# Side-chain changes in a minibinder against a nuclear transport factor 2 family protein

The target, a nuclear transport factor 2 family protein from Pseudomonadota: MQIKPAPTTPPAVVPYGHPDFFDAYGAAWGFKETLINFYAPDGQYTDKASMVVVKGHEMLARFMKVYLQFSPKCTVTFINWIKSDKGFAAEWVWEGTNDGPLRLHGQESPKNGKPWSIPGISICTVNDQGKIQTHADYWDSDALLATWK

The starting minibinder, 69 residues long: DDDDDDDDDDRREIREMLEEIIELLRKKGLDVDDFLDFFREYRKRFGGNPRDIVHFLDFILIILEVDDD

Modelled complex:
């Protein structure tokens, strides 16, 4: 399976409503110092597959460090969205390889280098400054765990 | 129930993980009340199986224990 190559340069941080927002925000998921700047200081990220909730830039950066240690070259690409002035719902693809450690749902990454390409959905709200206030991801973690067998 | 071995073991493990998480949050200057609010909501929506709760708390510990840069 072929997966999208990771970008090597952080995207510009742009507010919601900017024409480059979805490209930049998707790319930012590979760069923890960049992604946090898309969020309000008290912004909240939820991953419904791992049941994680993190609030604030410190905890969000920690969450990112965990999956980036697992899959350093992973990427998020937003492919379709419905949006309003106050937020958006977006389809994405998360792609990467099993390169490092991760424990999820009681299973451990075998570090087998297998590629994966996993679709999902984000539901997000934004504040008056165009920063993410809440972001919830919905995806099927069994698709990832199947590559660990 | 005070003497069901499986239930007592799971409850003890969960309490120990919660205590460790709270200690780590305090040590790092992170908001304990935000975590406790989230855990209560998690329990309402998803947390009936003690092994699922253990896995969830384990992932929170992984996030809190990841090496600082």
């Amino acid at each position: 399976m072929q997966i999208k190559p990771a970008p090597t340069t952080p995207p510009a941080v742009v507010p919601y409503g900017h024409p480059d927002f979805f490209d930049a925000y998707g790319a930012a998921w590979g760069f923890k110092e960049t992604l946090i700047n898309f969020y309000a200081p008290d912004g909240q990220y939820t991953d419904k597959a791992s049941m994680v909730v993190v609030k604030g830039h410190e905890m969000l950066a920690r969450f990112m460090k965990v999956y980036l240690q697992f899959s350093p070259k992973c990427t998020v690409t937003f492919i379709n969205w419905i949006k309003s002035d106050k937020g958006f719902a977006a389809e994405w693809v998360w792609e990467g390889t099993n390169d490092g450690p991760l424990r999820l749902h009681g299973q451990e990454s075998p570090k087998n280098g297998k590629p994966w390409s996993i679709p999902g959905i984000s539901i997000c709200t934004v504040n008056d400054q165009g920063k993410i206030q809440t972001h919830a991801d919905y995806w099927d973690s069994d698709a990832l765990l199947a590559t660990w067998k | 129930d005070d003497d069901d071995d499986d239930d007592d073991d799971d409850r003890r493990e969960i309490r120990e993980m919660l205590e460790e998480i709270i200690e780590l949050l305090r040590k790092k200057g992170l908001d304990v009340d935000d975590f406790l609010d989230f855990f209560r909501e998690y329990r309402k929506r998803f947390g009936g199986n003690p092994r699922d709760i253990v896995h969830f708390l384990d992932f929170i510990l992984i996030i809190l224990e990841v090496d600082d840069d």

The site combined a strand surface (target M51, V52, V53 and K55), a helix (target M59, R62, F63, K65 and V66) and a loop (target R103, H105 and G106). The binder met it mainly with its second and third helices and an acidic tail. All structures and outcomes here came from computation, and none was measured. Each candidate was compared with the parent sequence, meaning the best design up to that point.

(1) D58E was predicted to be damaging. D58, on the binder's third helix, had formed a salt bridge with target R103, and with glutamate the complex could no longer be modelled reliably. The charge was unchanged, so the extra side-chain length was the likely problem.

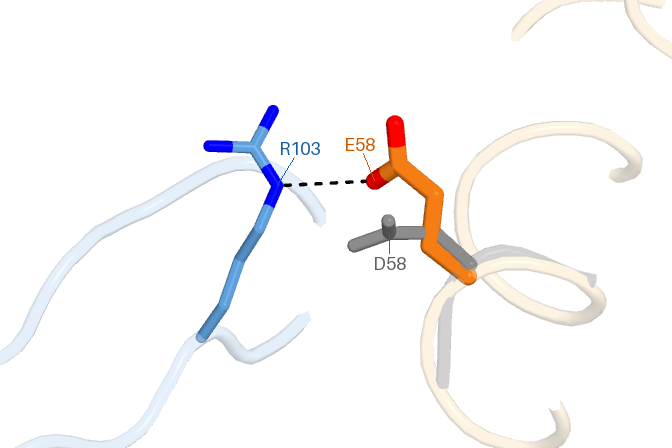
D58E beside target R103, with the old side chain in gray, the new one in orange and the target in blue. These views use one predicted model apiece and draw its polar contacts as dashes; the text follows the consensus of the predictions, so the two can differ.

(2) D34E+D58P+L64E was predicted to be severely damaging, and left the binder's position uncertain. In the parent sequence, D34 and D58 had paired with target K55 and R103, while L64 lay against target M59. Proline in a helix and a charge in place of a hydrophobic contact were both plausible causes.

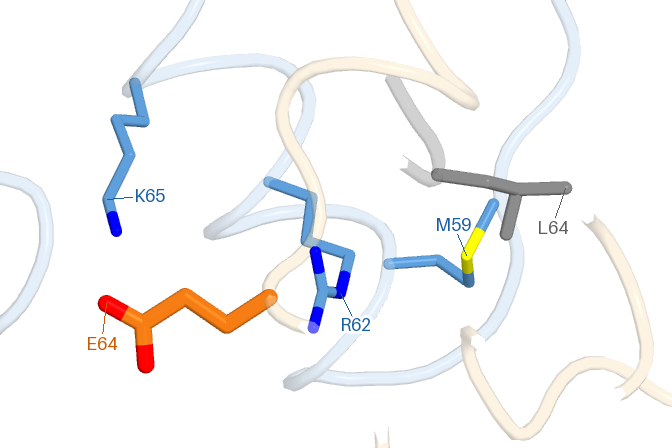
L64E, overlaid on the parent's pose, near target M59, R62 and K65.

(3) For H55D+D58E, the prediction was again damaging, with no trustworthy arrangement of the complex. H55 had rested on target H105 and G106, where aspartate offered less surface. Since D58E was already harmful alone, this said little about position 55.

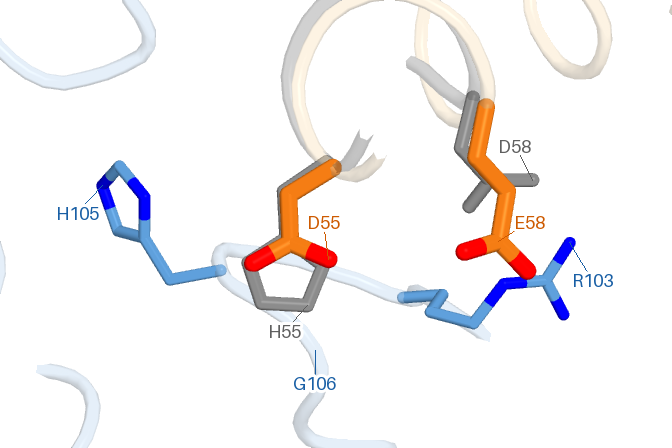
H55D+D58E, overlaid on the parent's pose, near target R103, H105 and G106.

(4) D68S was predicted to be very damaging. In the binder's tail, D68 had made a salt bridge with target R62 while sitting near the like-charged target E58. Serine gave no dependable pose, suggesting that the attraction had mattered more than the repulsion.

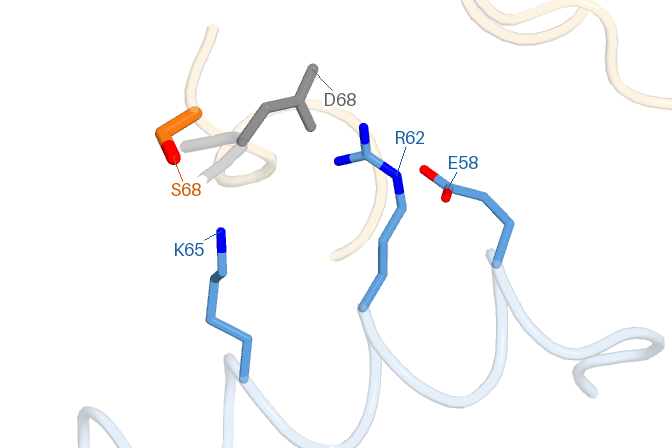
D68S, overlaid on the parent's pose, near target E58, R62 and K65.

(5) D58E+I63L+L64F came out as severely damaging in the prediction, with the binding mode unresolved. I63 had packed against target V52, R62 and F63, and L64 against target M59. The drop exceeded that of D58E alone, so this patch probably needed a particular shape as well as hydrophobicity.

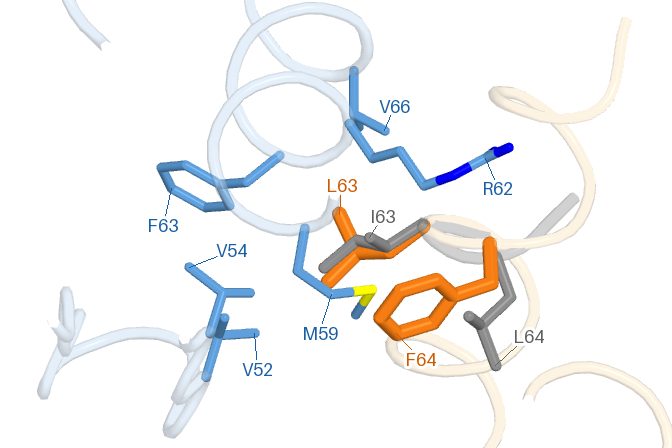
I63L+L64F, overlaid on the parent's pose, among target V52, V54, M59, R62, F63 and V66.

(6) F56R was predicted to be advantageous. On the binder's third helix, phenylalanine had touched only target M51. Arginine kept that contact, added target S50, and hydrogen-bonded to target H105 and the backbone of target A49. Its long stem and polar tip apparently suited both kinds of neighbor. This candidate became the parent sequence.

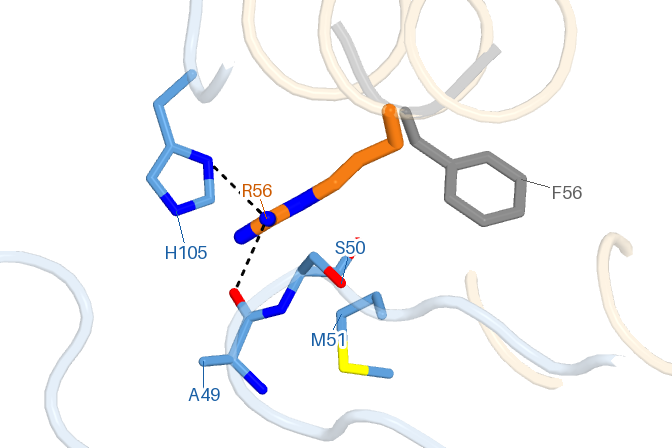
F56R with target A49, S50, M51 and H105.

(7) R45E+I62Q was predicted to be tolerated, with no net gain. On the second helix, R45 had lacked a steady partner, whereas E45 formed a salt bridge with target K48. Q62 gave up isoleucine's contact with target V66 but stayed against target R103 and hydrogen-bonded to its backbone. Losses elsewhere, including the salt bridge from binder D34 to target K55, may have offset these gains. Neither change was kept.

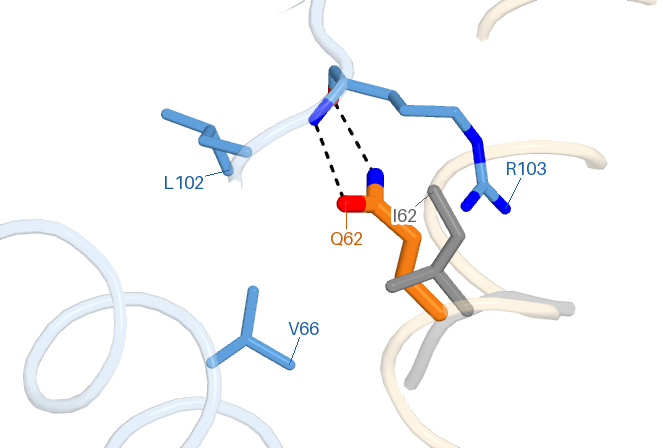
I62Q near target V66, L102 and R103.

(8) F38I+H55Y+I62Q was predicted to be strongly advantageous. I38, on the second helix, retained target V53 but let go of target M51, which binder D52 now touched. Y55 covered target H105 and G106 as histidine had, with a larger ring, and Q62 again bonded to the backbone of target R103. A closer fit to strand and loop was plausible, but no single change could be credited. All three entered the parent sequence.

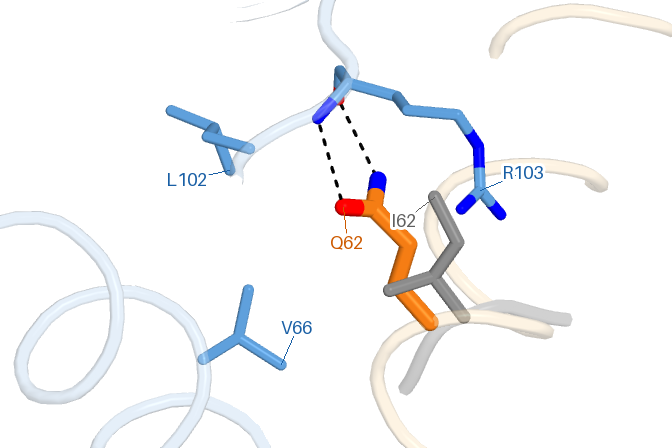
I62Q beside target V66, L102 and R103.

(9) The prediction for K28Q+D52L+L64M was very damaging. On the first helix, Q28 replaced a like-charge encounter with target R62 by a hydrogen bond, and L52 still touched target M51. M64 kept target M59 but lost leucine's backbone hydrogen bond to target R62. Binder I63 also left target M59, and D67 lost its backbone bond to target K65. Disturbance around the end of the third helix may have outweighed two new salt bridges from the tail.

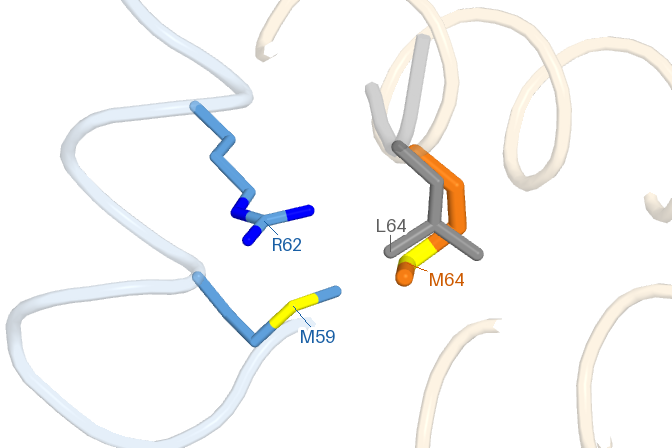
L64M with target M59 and R62.

(10) D34Q+Y55D was predicted to be damaging. Q34 still lay against target K55 but could not form aspartate's salt bridge. D55 reached target H105 but, unlike tyrosine, missed target G106. Either the lost charge pair or the reduced cover of the loop could have been responsible.

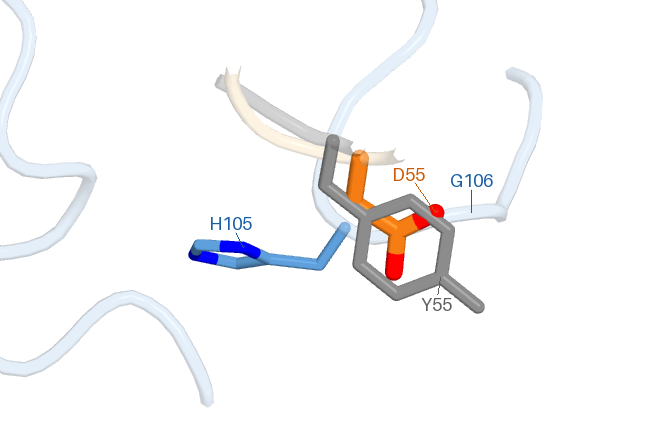
Y55D next to target H105 and G106.

(11) L30Q+I63K+V66Q proved severely damaging in the prediction, and no reliable complex emerged. L30 had touched target E58, I63 had packed on target M59, R62 and F63, and V66 on target R62, K65 and V66. All three became polar, and lysine near target R62 probably added repulsion to the loss of packing.

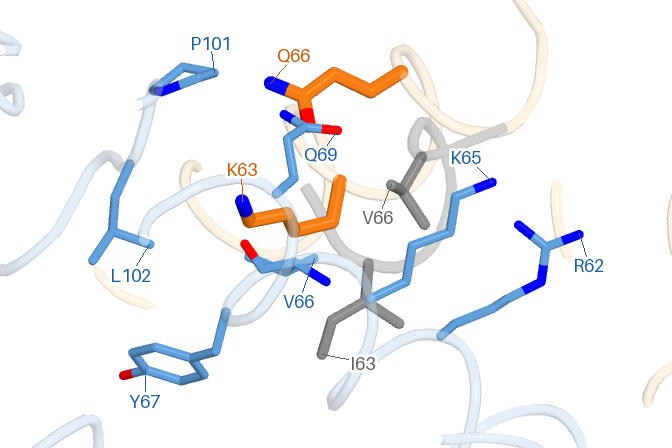
I63K+V66Q, overlaid on the parent's pose, near target R62, K65, V66, Y67, Q69, P101 and L102.

(12) R45E+R56F was predicted to be advantageous. The previously unengaged position 45 now touched target T46 and formed a salt bridge with target K48. R56 had by then retained only target M51, and the restored phenylalanine packed on target V52 and V53 instead. Binder I38 gained target K55 and M59, while D34 lost target K55. The best residue at 56 seemed to depend on its surroundings, although the two changes were not separated. Both joined the parent sequence.

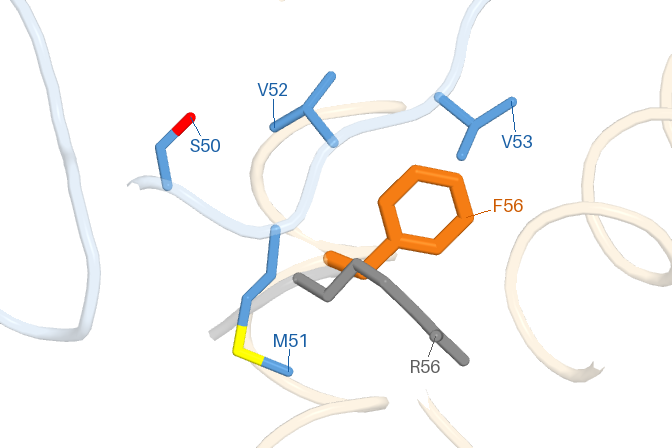
R56F with target S50, M51, V52 and V53.

(13) D34E was predicted to be tolerated, leaving the design about level. Neither acid held a steady target contact from this second-helix position, which probably explained the indifference. The parent sequence kept D34.

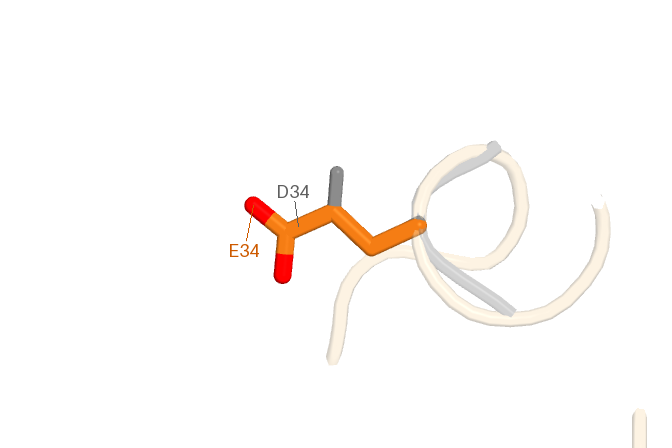
D34E, with no target residue close enough to draw.

(14) With D1S+Y42F+D58E, the predicted effect was damaging. Position 1 had no steady target contact before or after, and F42 packed on target M51 and V53 just as tyrosine had. E58, however, only grazed target R103 and G106, and the salt bridge was gone. Together with the first candidate, this made D58E the likeliest cause.

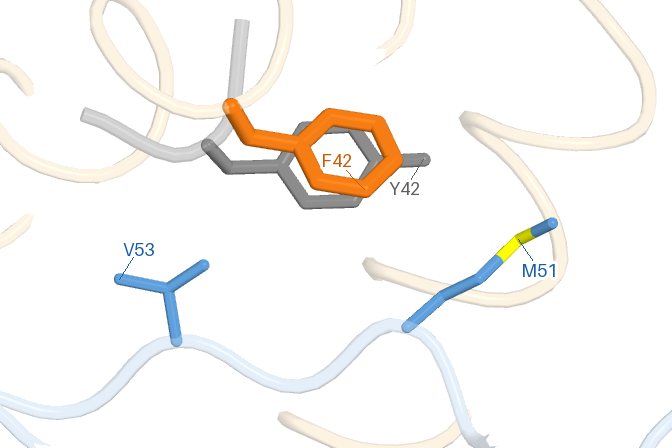
Y42F against target M51 and V53.

(15) L30F+D34E was predicted to be damaging. In the loop after the binder's first helix, F30 kept leucine's contact with target E58 and added target R62, while E34 remained unengaged. D34E alone had been tolerated, which pointed to L30F, though the contacts did not explain the decline.

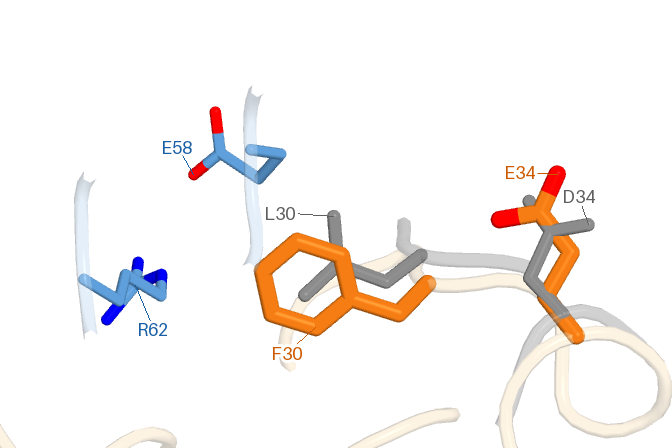
L30F+D34E with target E58 and R62.

(16) L30F+D34E+D67P was predicted to be much more damaging. F30 again touched target E58 and R62, and E34 merely brushed target K55. P67 preserved the backbone hydrogen bond to target K65, but binder E41, E45 and F56 lost target Q44, T46 and V52, respectively. As the only difference from the previous candidate, proline may have constrained the tail and shifted the binder.

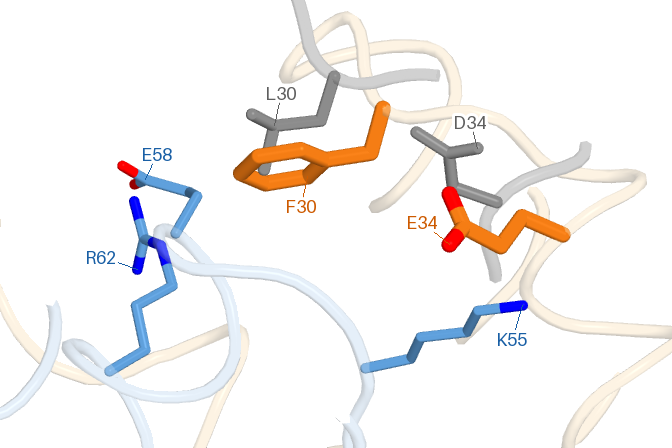
L30F+D34E near target K55, E58 and R62.

The best design was candidate 12, carrying F38I+R45E+H55Y+I62Q. It was predicted to be far better than the start, and its interface was modelled with confidence.

Its sequence: DDDDDDDDDDRREIREMLEEIIELLRKKGLDVDDFLDIFREYRKEFGGNPRDIVYFLDFILQILEVDDD

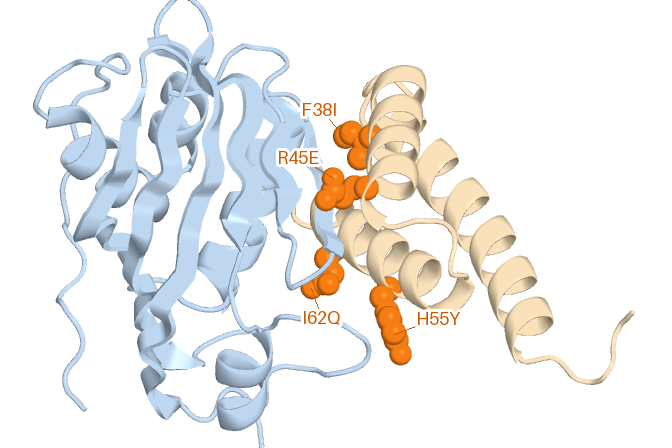
The final complex, with the target in pale blue, the binder in pale orange and side chains that differ from the start as orange spheres.

The predictions favored a hydrophobic center. Binder I38, Y42, F46 and F56 covered the target strand around M51 to V53, while binder F59, I63, L64 and V66 met the target helix from M59 to Y67. Position 56 also accepted arginine when it could make hydrogen bonds. At the target loop, the favored combination was tyrosine at binder 55, a short acid at 58 for target R103, and glutamine at 62 for that residue's backbone. Binder E45 and D37 supplied acids for target K48 and K55.

The predictions argued against lengthening binder D58, enlarging L30, putting proline at 67 and, at least in the starting design, removing the charge at 68. Candidates that shrank position 55 to aspartate or replaced I63, L64 or V66 also fared worse, although those changes were only tried alongside others.